The target was UDP-N-acetylglucosamine pyrophosphorylase from Erysipelotrichaceae.

Target sequence: MRKQEGVFMDCTDQMLERKEAWVLKNENLLKQGVFVMDINNTYIDEDCTIGLGSTIYPNVWIEKGTVIGENVTILPNSFLSHATIENGVTIDSSKIVDSIVGENSVVGPMSHLRNHTHIKGDARIGNFVEMKNTNFGLGSKCAHLTYLGDSDVGEKVNFGCGVVTVNYDGKNKFRTVVGDGAFVGSNVNLIAPVTIGKNALLAAGSTINKDVEDGAMAIARPFQENKPEKGNEYKNK

Starting minibinder: SDDDDDLSDEDIEILMSAVEVVILSDDEEAIESAVEQIVSLAGSGSKKATNILKMLEDYTDNPKAIEIIESYLNS

Predicted starting complex, target first:
């Protein structure tokens, strides 16, 4: 059945041939010193390259245009397409498309990098982080619940959780610039176009719609007011 | 050195929380404790924590917190 030249092949034959091709690729990678943990449950396109010492866990999809360096770890349930993954990177249960992940960076779990995102290296991108068309500088960290779209992030920037860039006004897309060493508090909204200076501190919960100069602290949130007993009016329902 | 700004995820969360205590709390002992946490991070080599202490020194009016910050910065 596998070699039925001149005969229509049904869907079973096509899928068995694809499976055989994946297994052969995985076997060749093992011979080359790449640790494919389960050759039957790993899906790597023929034109993809993977460097020595790398480890690929089960249910990983590595599609065409992807180049993976040495000593990379790709944990289960990751999807890579047209991606460049440099040496020493860890990818955990994440989707990376048309993007570059620089050396020794850690991505995931549940990250989404897309549309020409470039992680420069030594970076931390964590759970439920999405980056689109973003340059993310050396040593910068963004560990939780954040959308960075159309952004230029400098070196050693730290993000709290829940940061949102607002990069589209219904007509045009605008860029956000975050200078080296900035400290972006949790639940900060960055309204593009905006430039955050080097070593600036953005207080948690702030909505930032004006440039912040180097070394400045920006606070753009109301202060809390307690209204005694108002909650008691609610609880009687 | 450039390596002195490599904060762990947990240290970043500690720093984020301590900064907000200094900015928002009306509990003077909590402010002082938060400043000591930031000093500990700065003393372990964080340039970012050191820069934040300088900003907070200009922001807070807690005399003991200012003393803690100045003592660290002048050491």
């Amino acid at each position: 059945m596998r070699k039925q030249e001149g005969v229509f092949m049904d869907c079973t034959d096509q899928m068995l041939e694809r499976k055989e091709a994946w297994v052969l690729k995985n076997e060749n990678l093992l011979k080359q010193g790449v640790f494919v943990m389960d050759i039957n449950n790993t899906y790597i396109d023929e034109d993809c390259t993977i460097g020595l010492g790398s480890t690929i866990y089960p249910n990983v999809w590595i599609e065409k245009g992807t180049v993976i360096g040495e000593n990379v770890t790709i944990l289960p349930n990751s999807f890579l397409s047209h991606a460049t993954i440099e040496n020493g990177v860890t990818i955990d249960s994440s989707k990376i498309v048309d993007s570059i992940v620089g050396e020794n960076s850690v991505v995931g779990p549940m990250s989404h990098l897309r549309n020409h995102t470039h992680i420069k290296g030594d970076a931390r991108i964590g759970n439920f982080v999405e980056m689109k068309n973003t340059n993310f500088g050396l040593g910068s960290k963004c560990a939780h619940l954040t959308y960075l779209g159309d952004s230029d992030v400098g070196e050693k920037v730290n993000f709290g959780c829940g940061v949102v860039t607002v990069n589209y006004d219904g007509k045009n897309k605008f860029r956000t610039v975050v200078g080296d060493g900035a400290f972006v508090g949790s639940n900060v909204n960055l309204i593009a176009p905006v430039t955050i200076g080097k070593n600036a501190l953005l207080a948690a919960g702030s909505t930032i719609n004006k440039d912040v100069e180097d070394g400045a602290m920006a606070i753009a949130r109301p202060f809390q007011e307690n209204k005694p007993e108002k909650g008691n009016e609610y609880k009687n329902k | 050195s450039d390596d002195d700004d490599d904060l762990s995820d947990e240290d970043i969360e500690i720093l984020m929380s301590a900064v907000e205590v200094v900015i928002l709390s009306d509990d003077e002992e909590a402010i002082e404790s938060a400043v000591e946490q930031i000093v500990s991070l700065a003393g372990s080599g964080s340039k970012k924590a050191t820069n934040i202490l300088k900003m907070l020194e200009d922001y807070t009016d807690n005399p003991k917190a200012i003393e803690i910050i100045e003592s660290y910065l002048n050491s």

All structures and outcomes here were computed rather than measured, so any statement about binding is a prediction from a modeled interface.

## Mutant 1: positions 5 and 7

Asparagine in place of Asp5, together with lysine in place of Leu7, ranked far worse than the starting design, which remained the reference. In that design, the binder's Asp5 had only grazed target Lys156, while the backbone of Leu7 hydrogen-bonded to target Lys141. The mutant could not be placed reliably. Making this loop more positive beside target lysines may have caused repulsion.

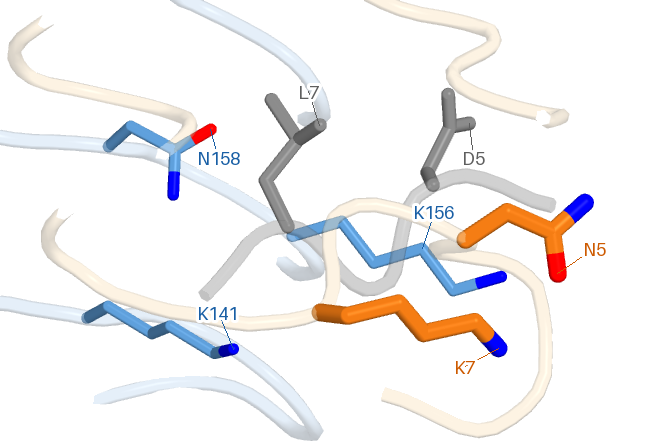
Lysine in place of Leu7 and asparagine in place of Asp5, laid onto the earlier pose near target Lys141, Lys156 and Asn158, with old side chains gray, new ones orange and target residues blue. Dashes in these pictures mark polar contacts in a single prediction; the text goes by what most predictions agree on, which may be fewer bonds.

## Mutant 2: positions 7 and 24

Predicted affinity decreased sharply with arginine in place of Leu7 and phenylalanine in place of Leu24. Leu24, on helix 1, had rested against target Phe223, but the mutant gave no trustworthy pose. Positive charge near target Lys141 was again a suspect, though the bulkier ring could also have been responsible.

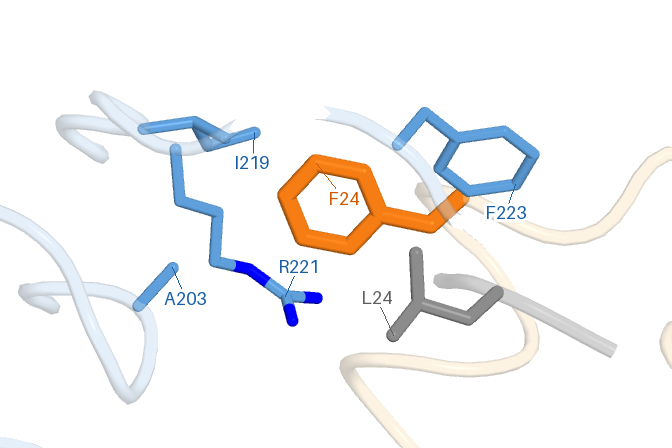
Phenylalanine in place of Leu24, with target Ala203, Ile219, Arg221 and Phe223.

## Mutant 3: position 16

Phenylalanine in place of Met16 left the ranking essentially unchanged, and the reference stood. This helix 1 methionine lay across target Phe159, Gly160, Phe183, Val184 and Gly185. The ring covered the same patch and reached target Asn158, while binder Asp9 gained a salt bridge to target Lys141. Glycines leave the backbone exposed, which probably made room for either large hydrophobic side chain.

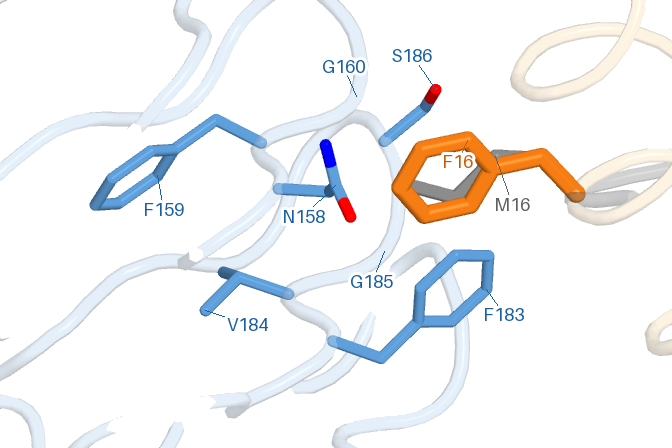
Phenylalanine in place of Met16, over target Asn158 to Gly160 and Phe183 to Ser186.

## Mutant 4: position 55

With isoleucine in place of Met55, predicted affinity increased, and this mutant became the reference. The helix 3 methionine had packed against target Leu201 and Gly215. Isoleucine kept those neighbors and added target Met217. A branched, less flexible side chain plausibly fitted this nonpolar patch more snugly.

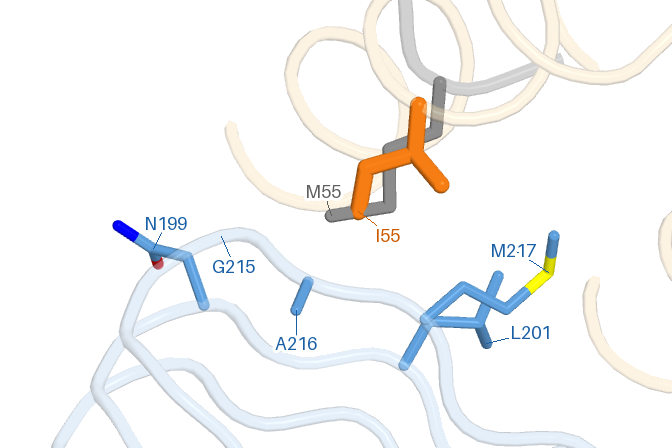
Isoleucine in place of Met55, near target Asn199, Leu201, Gly215 and Met217.

## Mutant 5: positions 7 and 12

Glutamate in place of Leu7 plus leucine in place of Ile12 ranked worse and was dropped. Glu7 made no lasting target contact, so the backbone bond to target Lys141 was gone. Leu12, on helix 1, touched target Lys141 and Asn158 just as isoleucine had. Charges of both signs at position 7 had now accompanied losses, suggesting that leucine helped shape the loop, although it was never mutated alone.

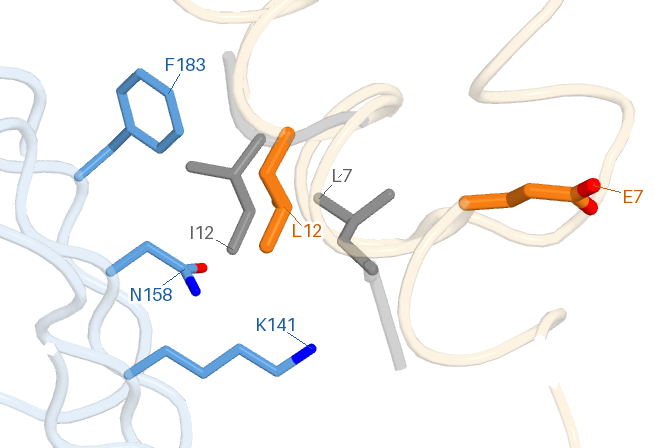
Leucine in place of Ile12 and glutamate in place of Leu7, near target Lys141, Asn158 and Phe183.

## Mutant 6: position 15

Methionine in place of Leu15 ranked about level with the reference and was not kept. Both side chains leaned from helix 1 onto target Phe183, though binder Met16 lost touch with target Val184 in the mutant. Either aliphatic residue apparently covered the ring adequately.

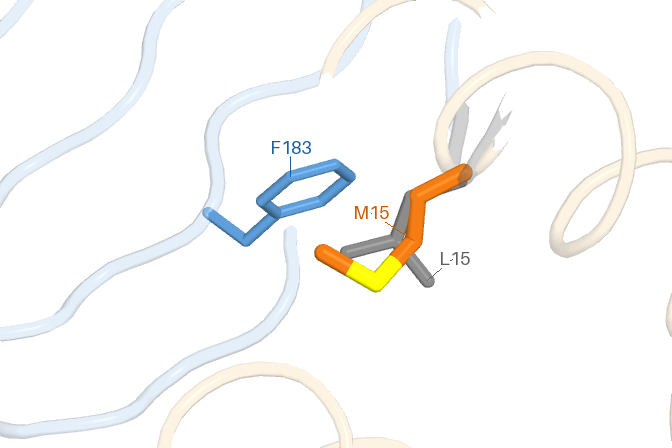
Methionine in place of Leu15, beside target Phe183.

## Mutant 7: positions 6 and 12

Tyrosine in place of Asp6 and tryptophan in place of Ile12 brought a large decrease in predicted affinity, leaving the reference as it was. Asp6 had only brushed target Lys141, whereas Ile12 was tucked against target Lys141 and Asn158. No dependable pose emerged. Tryptophan may have been too large for that spot, but the loop had also lost an acid.

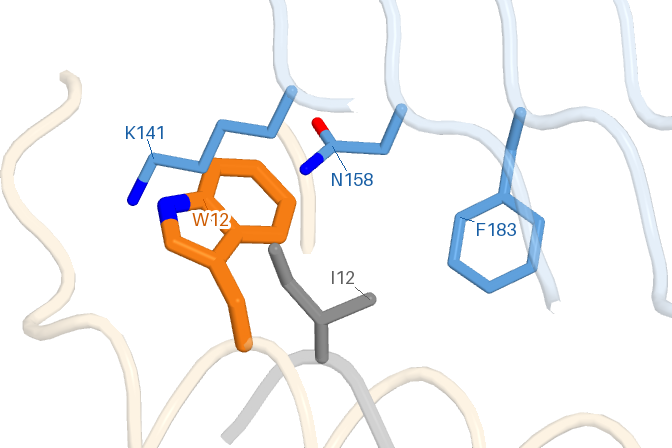
Tryptophan in place of Ile12, near target Lys141, Asn158 and Phe183.

## Mutant 8: positions 9 and 13

The mutant with proline in place of Asp9 and aspartate in place of Glu13 ranked much worse and was discarded. On helix 1, Asp9 had formed a salt bridge with target Arg124, and Glu13 had lightly touched target His144. The mutant's position on the target was uncertain. Proline could not make that salt bridge, and aspartate is both shorter and a poorer helix former than glutamate, so either might have hurt.

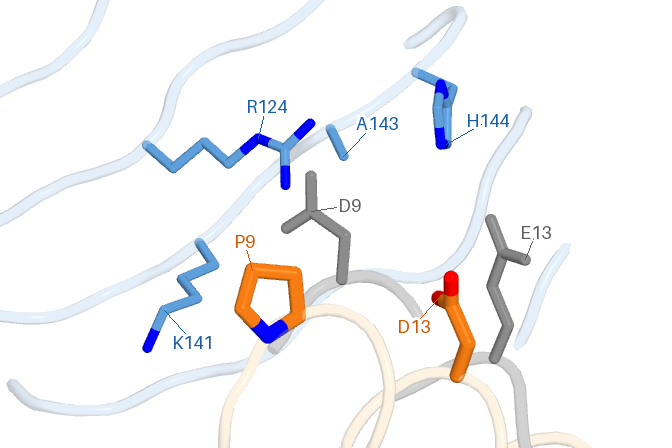
Proline in place of Asp9 and aspartate in place of Glu13, near target Arg124, Lys141 and His144.

## Mutant 9: position 48

Glutamine in place of Lys48 ranked better and was carried forward alongside Ile55. From helix 3, the lysine had hydrogen-bonded to target Asn158 and the backbone of Lys156, and packed against Gly181 and Phe183. Glutamine kept the Asn158 bond and the Phe183 contact, but bonded to the backbone of target Gly181 and Ala182 instead of Lys156. The backbone of binder Asp4 picked up target Lys156. A neutral amide can both donate and accept hydrogen bonds, which may have suited this polar site near target lysines better than a positive charge.

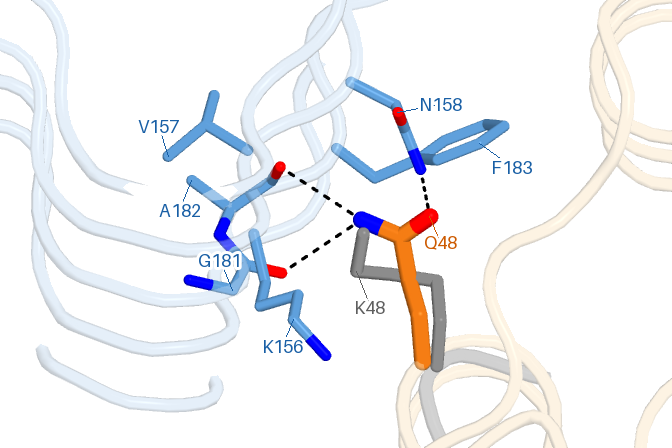
Glutamine in place of Lys48, among target Lys156 to Asn158 and Gly181 to Phe183.

## Mutant 10: positions 16 and 48

Predicted affinity decreased steeply with leucine in place of Met16 and isoleucine in place of Gln48, and neither was retained. Leu16 touched target Gly160, Phe183 and Gly185 but missed Phe159. Ile48 still lay against target Asn158 and Phe183, without any of glutamine's hydrogen bonds. The binder also lost Asp4's bond to target Lys156 and Leu24's contact with target Arg221. Unsatisfied polar groups around position 48 were a likely cost, though leucine's shorter reach may have contributed.

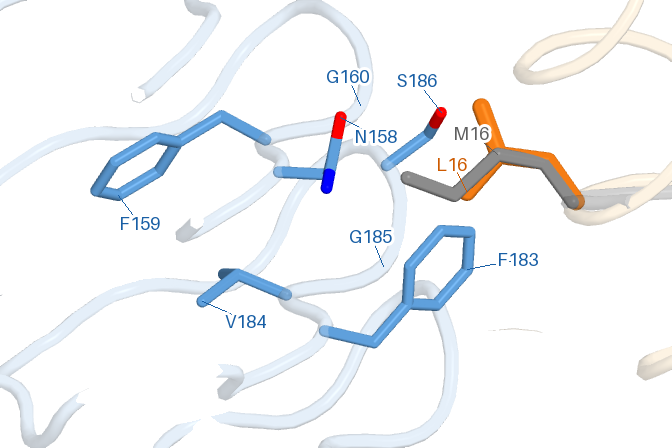
Leucine in place of Met16, over target Asn158 to Gly160 and Phe183 to Ser186.

## Mutant 11: positions 5 and 24

Combining tyrosine in place of Asp5 with glutamate in place of Leu24 increased predicted affinity and gave a new reference. Neither residue at position 5 held a steady target contact. Glu24 packed against target Arg221 as leucine had, and added a salt bridge to it. In the binder's loop, Asp6 gained a salt bridge to target Lys141 while Asp4 lost its bond to Lys156. Charge pairing at Arg221 was the most direct explanation, but an indirect effect of Tyr5 could not be excluded.

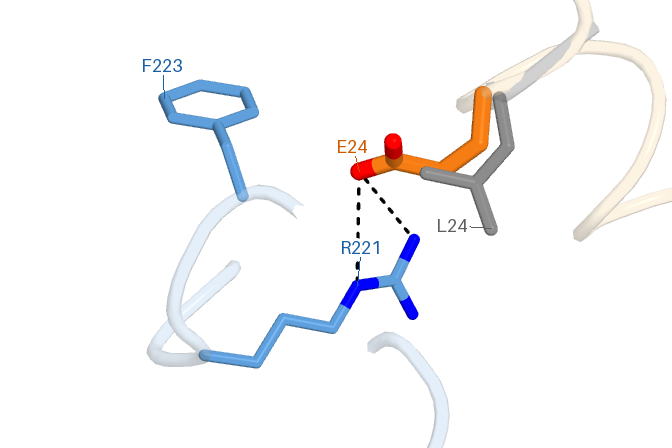
Glutamate in place of Leu24, beside target Arg221 and Phe223.

## Mutant 12: position 12

Tyrosine in place of Ile12 ranked far below the reference and was rejected. The ring left target Lys141, lay against Asn158, Phe159 and Gly160, and hydrogen-bonded to the Gly160 backbone. Meanwhile, binder Asp6 lost its salt bridge, Met16 lost target Phe159, and Ile52 lost target Leu201. Tyrosine seemed to intrude on Met16's patch and unsettle the wider interface, which a new hydrogen bond did not repay.

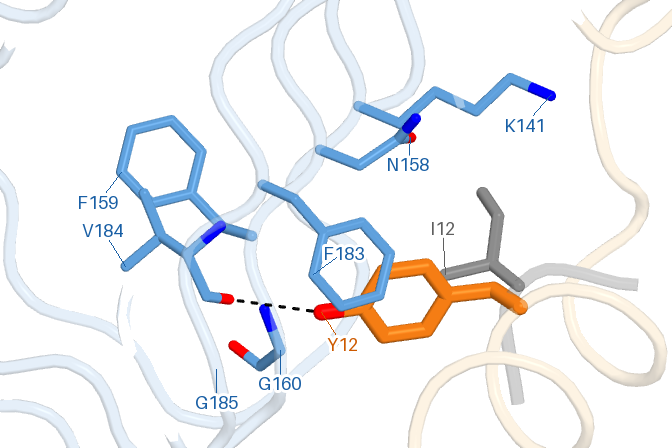
Tyrosine in place of Ile12, near target Lys141, Asn158 to Gly160 and Phe183 to Gly185.

## Mutant 13: positions 6 and 52

A large decrease in predicted affinity followed arginine in place of Asp6 and leucine in place of Ile52, so the reference held. Arg6 gave up the salt bridge to target Lys141 and bonded to the backbone of target Asp122, while binder Asp9 paired with Lys141. Leu52, on helix 3, kept isoleucine's contacts with target Phe183 and Leu201. The charge reversal looked the likelier cause, although unchanged neighbors did not prove that leucine fitted equally well.

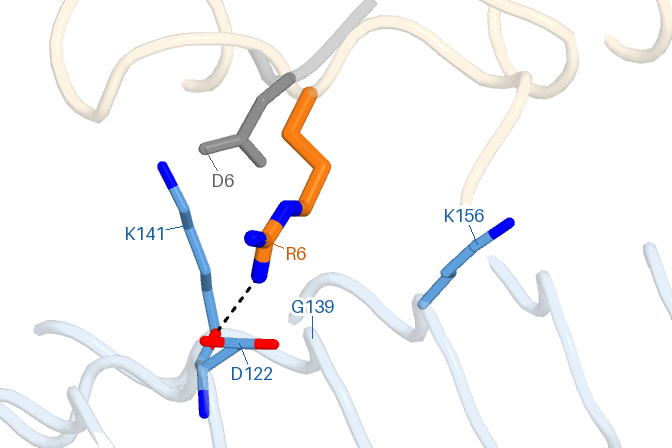
Arginine in place of Asp6, near target Asp122, Gly139, Lys141 and Lys156.

## Mutant 14: position 12

Asparagine in place of Ile12 ranked worse and was set aside. It traded packing against target Lys141 and Asn158 for a hydrogen bond to Asn158. Binder Glu13 gained a bond to target His144, and Met16 gained target Asn158 but lost Gly185. Taken with the tyrosine result, this suggested that compact nonpolar packing mattered more here than hydrogen bonding.

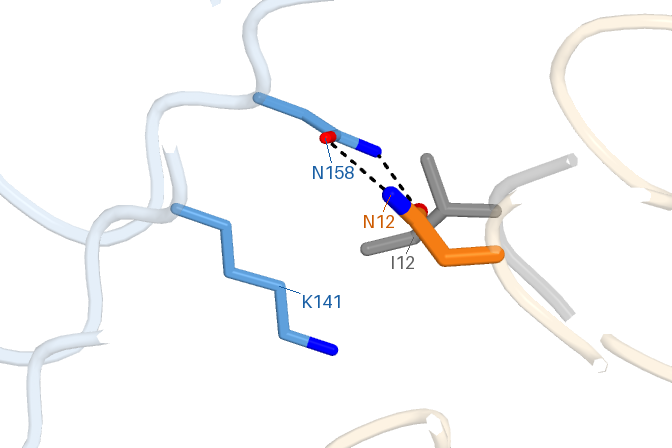
Asparagine in place of Ile12, beside target Lys141 and Asn158.

## Mutant 15: positions 13 and 48

With glutamine in place of Glu13 and lysine in place of Gln48, predicted affinity decreased, and the reference was kept. Position 13 only skimmed target His144 either way. Lys48 bonded to target Asn158 and the backbone of Lys156, Gly181 and Ala182, so missing hydrogen bonds there did not explain the result. Binder Asn51 and Ile52 lost their packing against target Asn199 and Leu201, respectively. The outcome agreed with the earlier preference for glutamine at 48, though removing Glu13's charge may also have mattered.

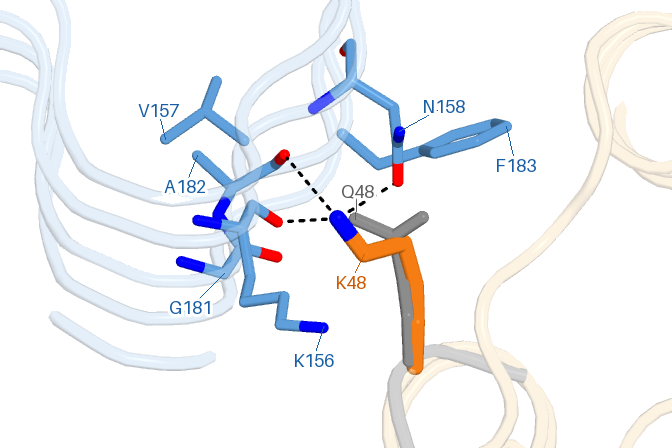
Lysine in place of Gln48, among target Lys156 to Asn158 and Gly181 to Phe183.

## The final design

Mutant 11 was the best overall, ranking far better than the start, with a confidently modeled interface. It carried tyrosine in place of Asp5, glutamate in place of Leu24, glutamine in place of Lys48 and isoleucine in place of Met55.

Final sequence: SDDDYDLSDEDIEILMSAVEVVIESDDEEAIESAVEQIVSLAGSGSKQATNILKILEDYTDNPKAIEIIESYLNS

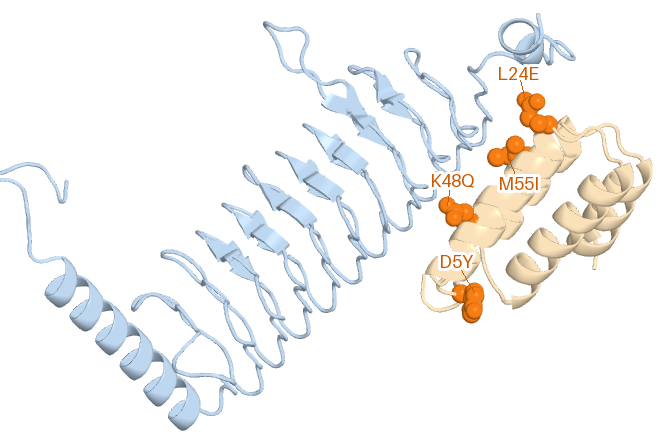
The final complex, with the target pale blue, the binder pale orange and the side chains that differ from the start as orange spheres.

The predictions favored a hydrophobic core contributed by helices 1 and 3. Binder Leu15, Met16, Val19 and Ile52 covered the target's surface around Phe183 and Leu201, while Ile23, Ile55 and Tyr59 extended that cover to Met217. Position 15 tolerated methionine and position 16 phenylalanine, but isoleucine was preferred to methionine at 55. Position 12 did best as isoleucine, with both a large aromatic and a small polar residue faring worse on their own.

Around that core, the models favored neutral glutamine at 48, bonding to target Asn158 and nearby backbone. The best design also placed acids opposite the target's basic residues: Asp6 at Lys141, Asp9 at Arg124, and Glu20 and Glu24 at Arg221. The predictions argued against bulk at position 12 and, on the weaker evidence of paired mutations, against positive charge at 6, either charge at 7, proline at 9 and a nonpolar side chain at 48.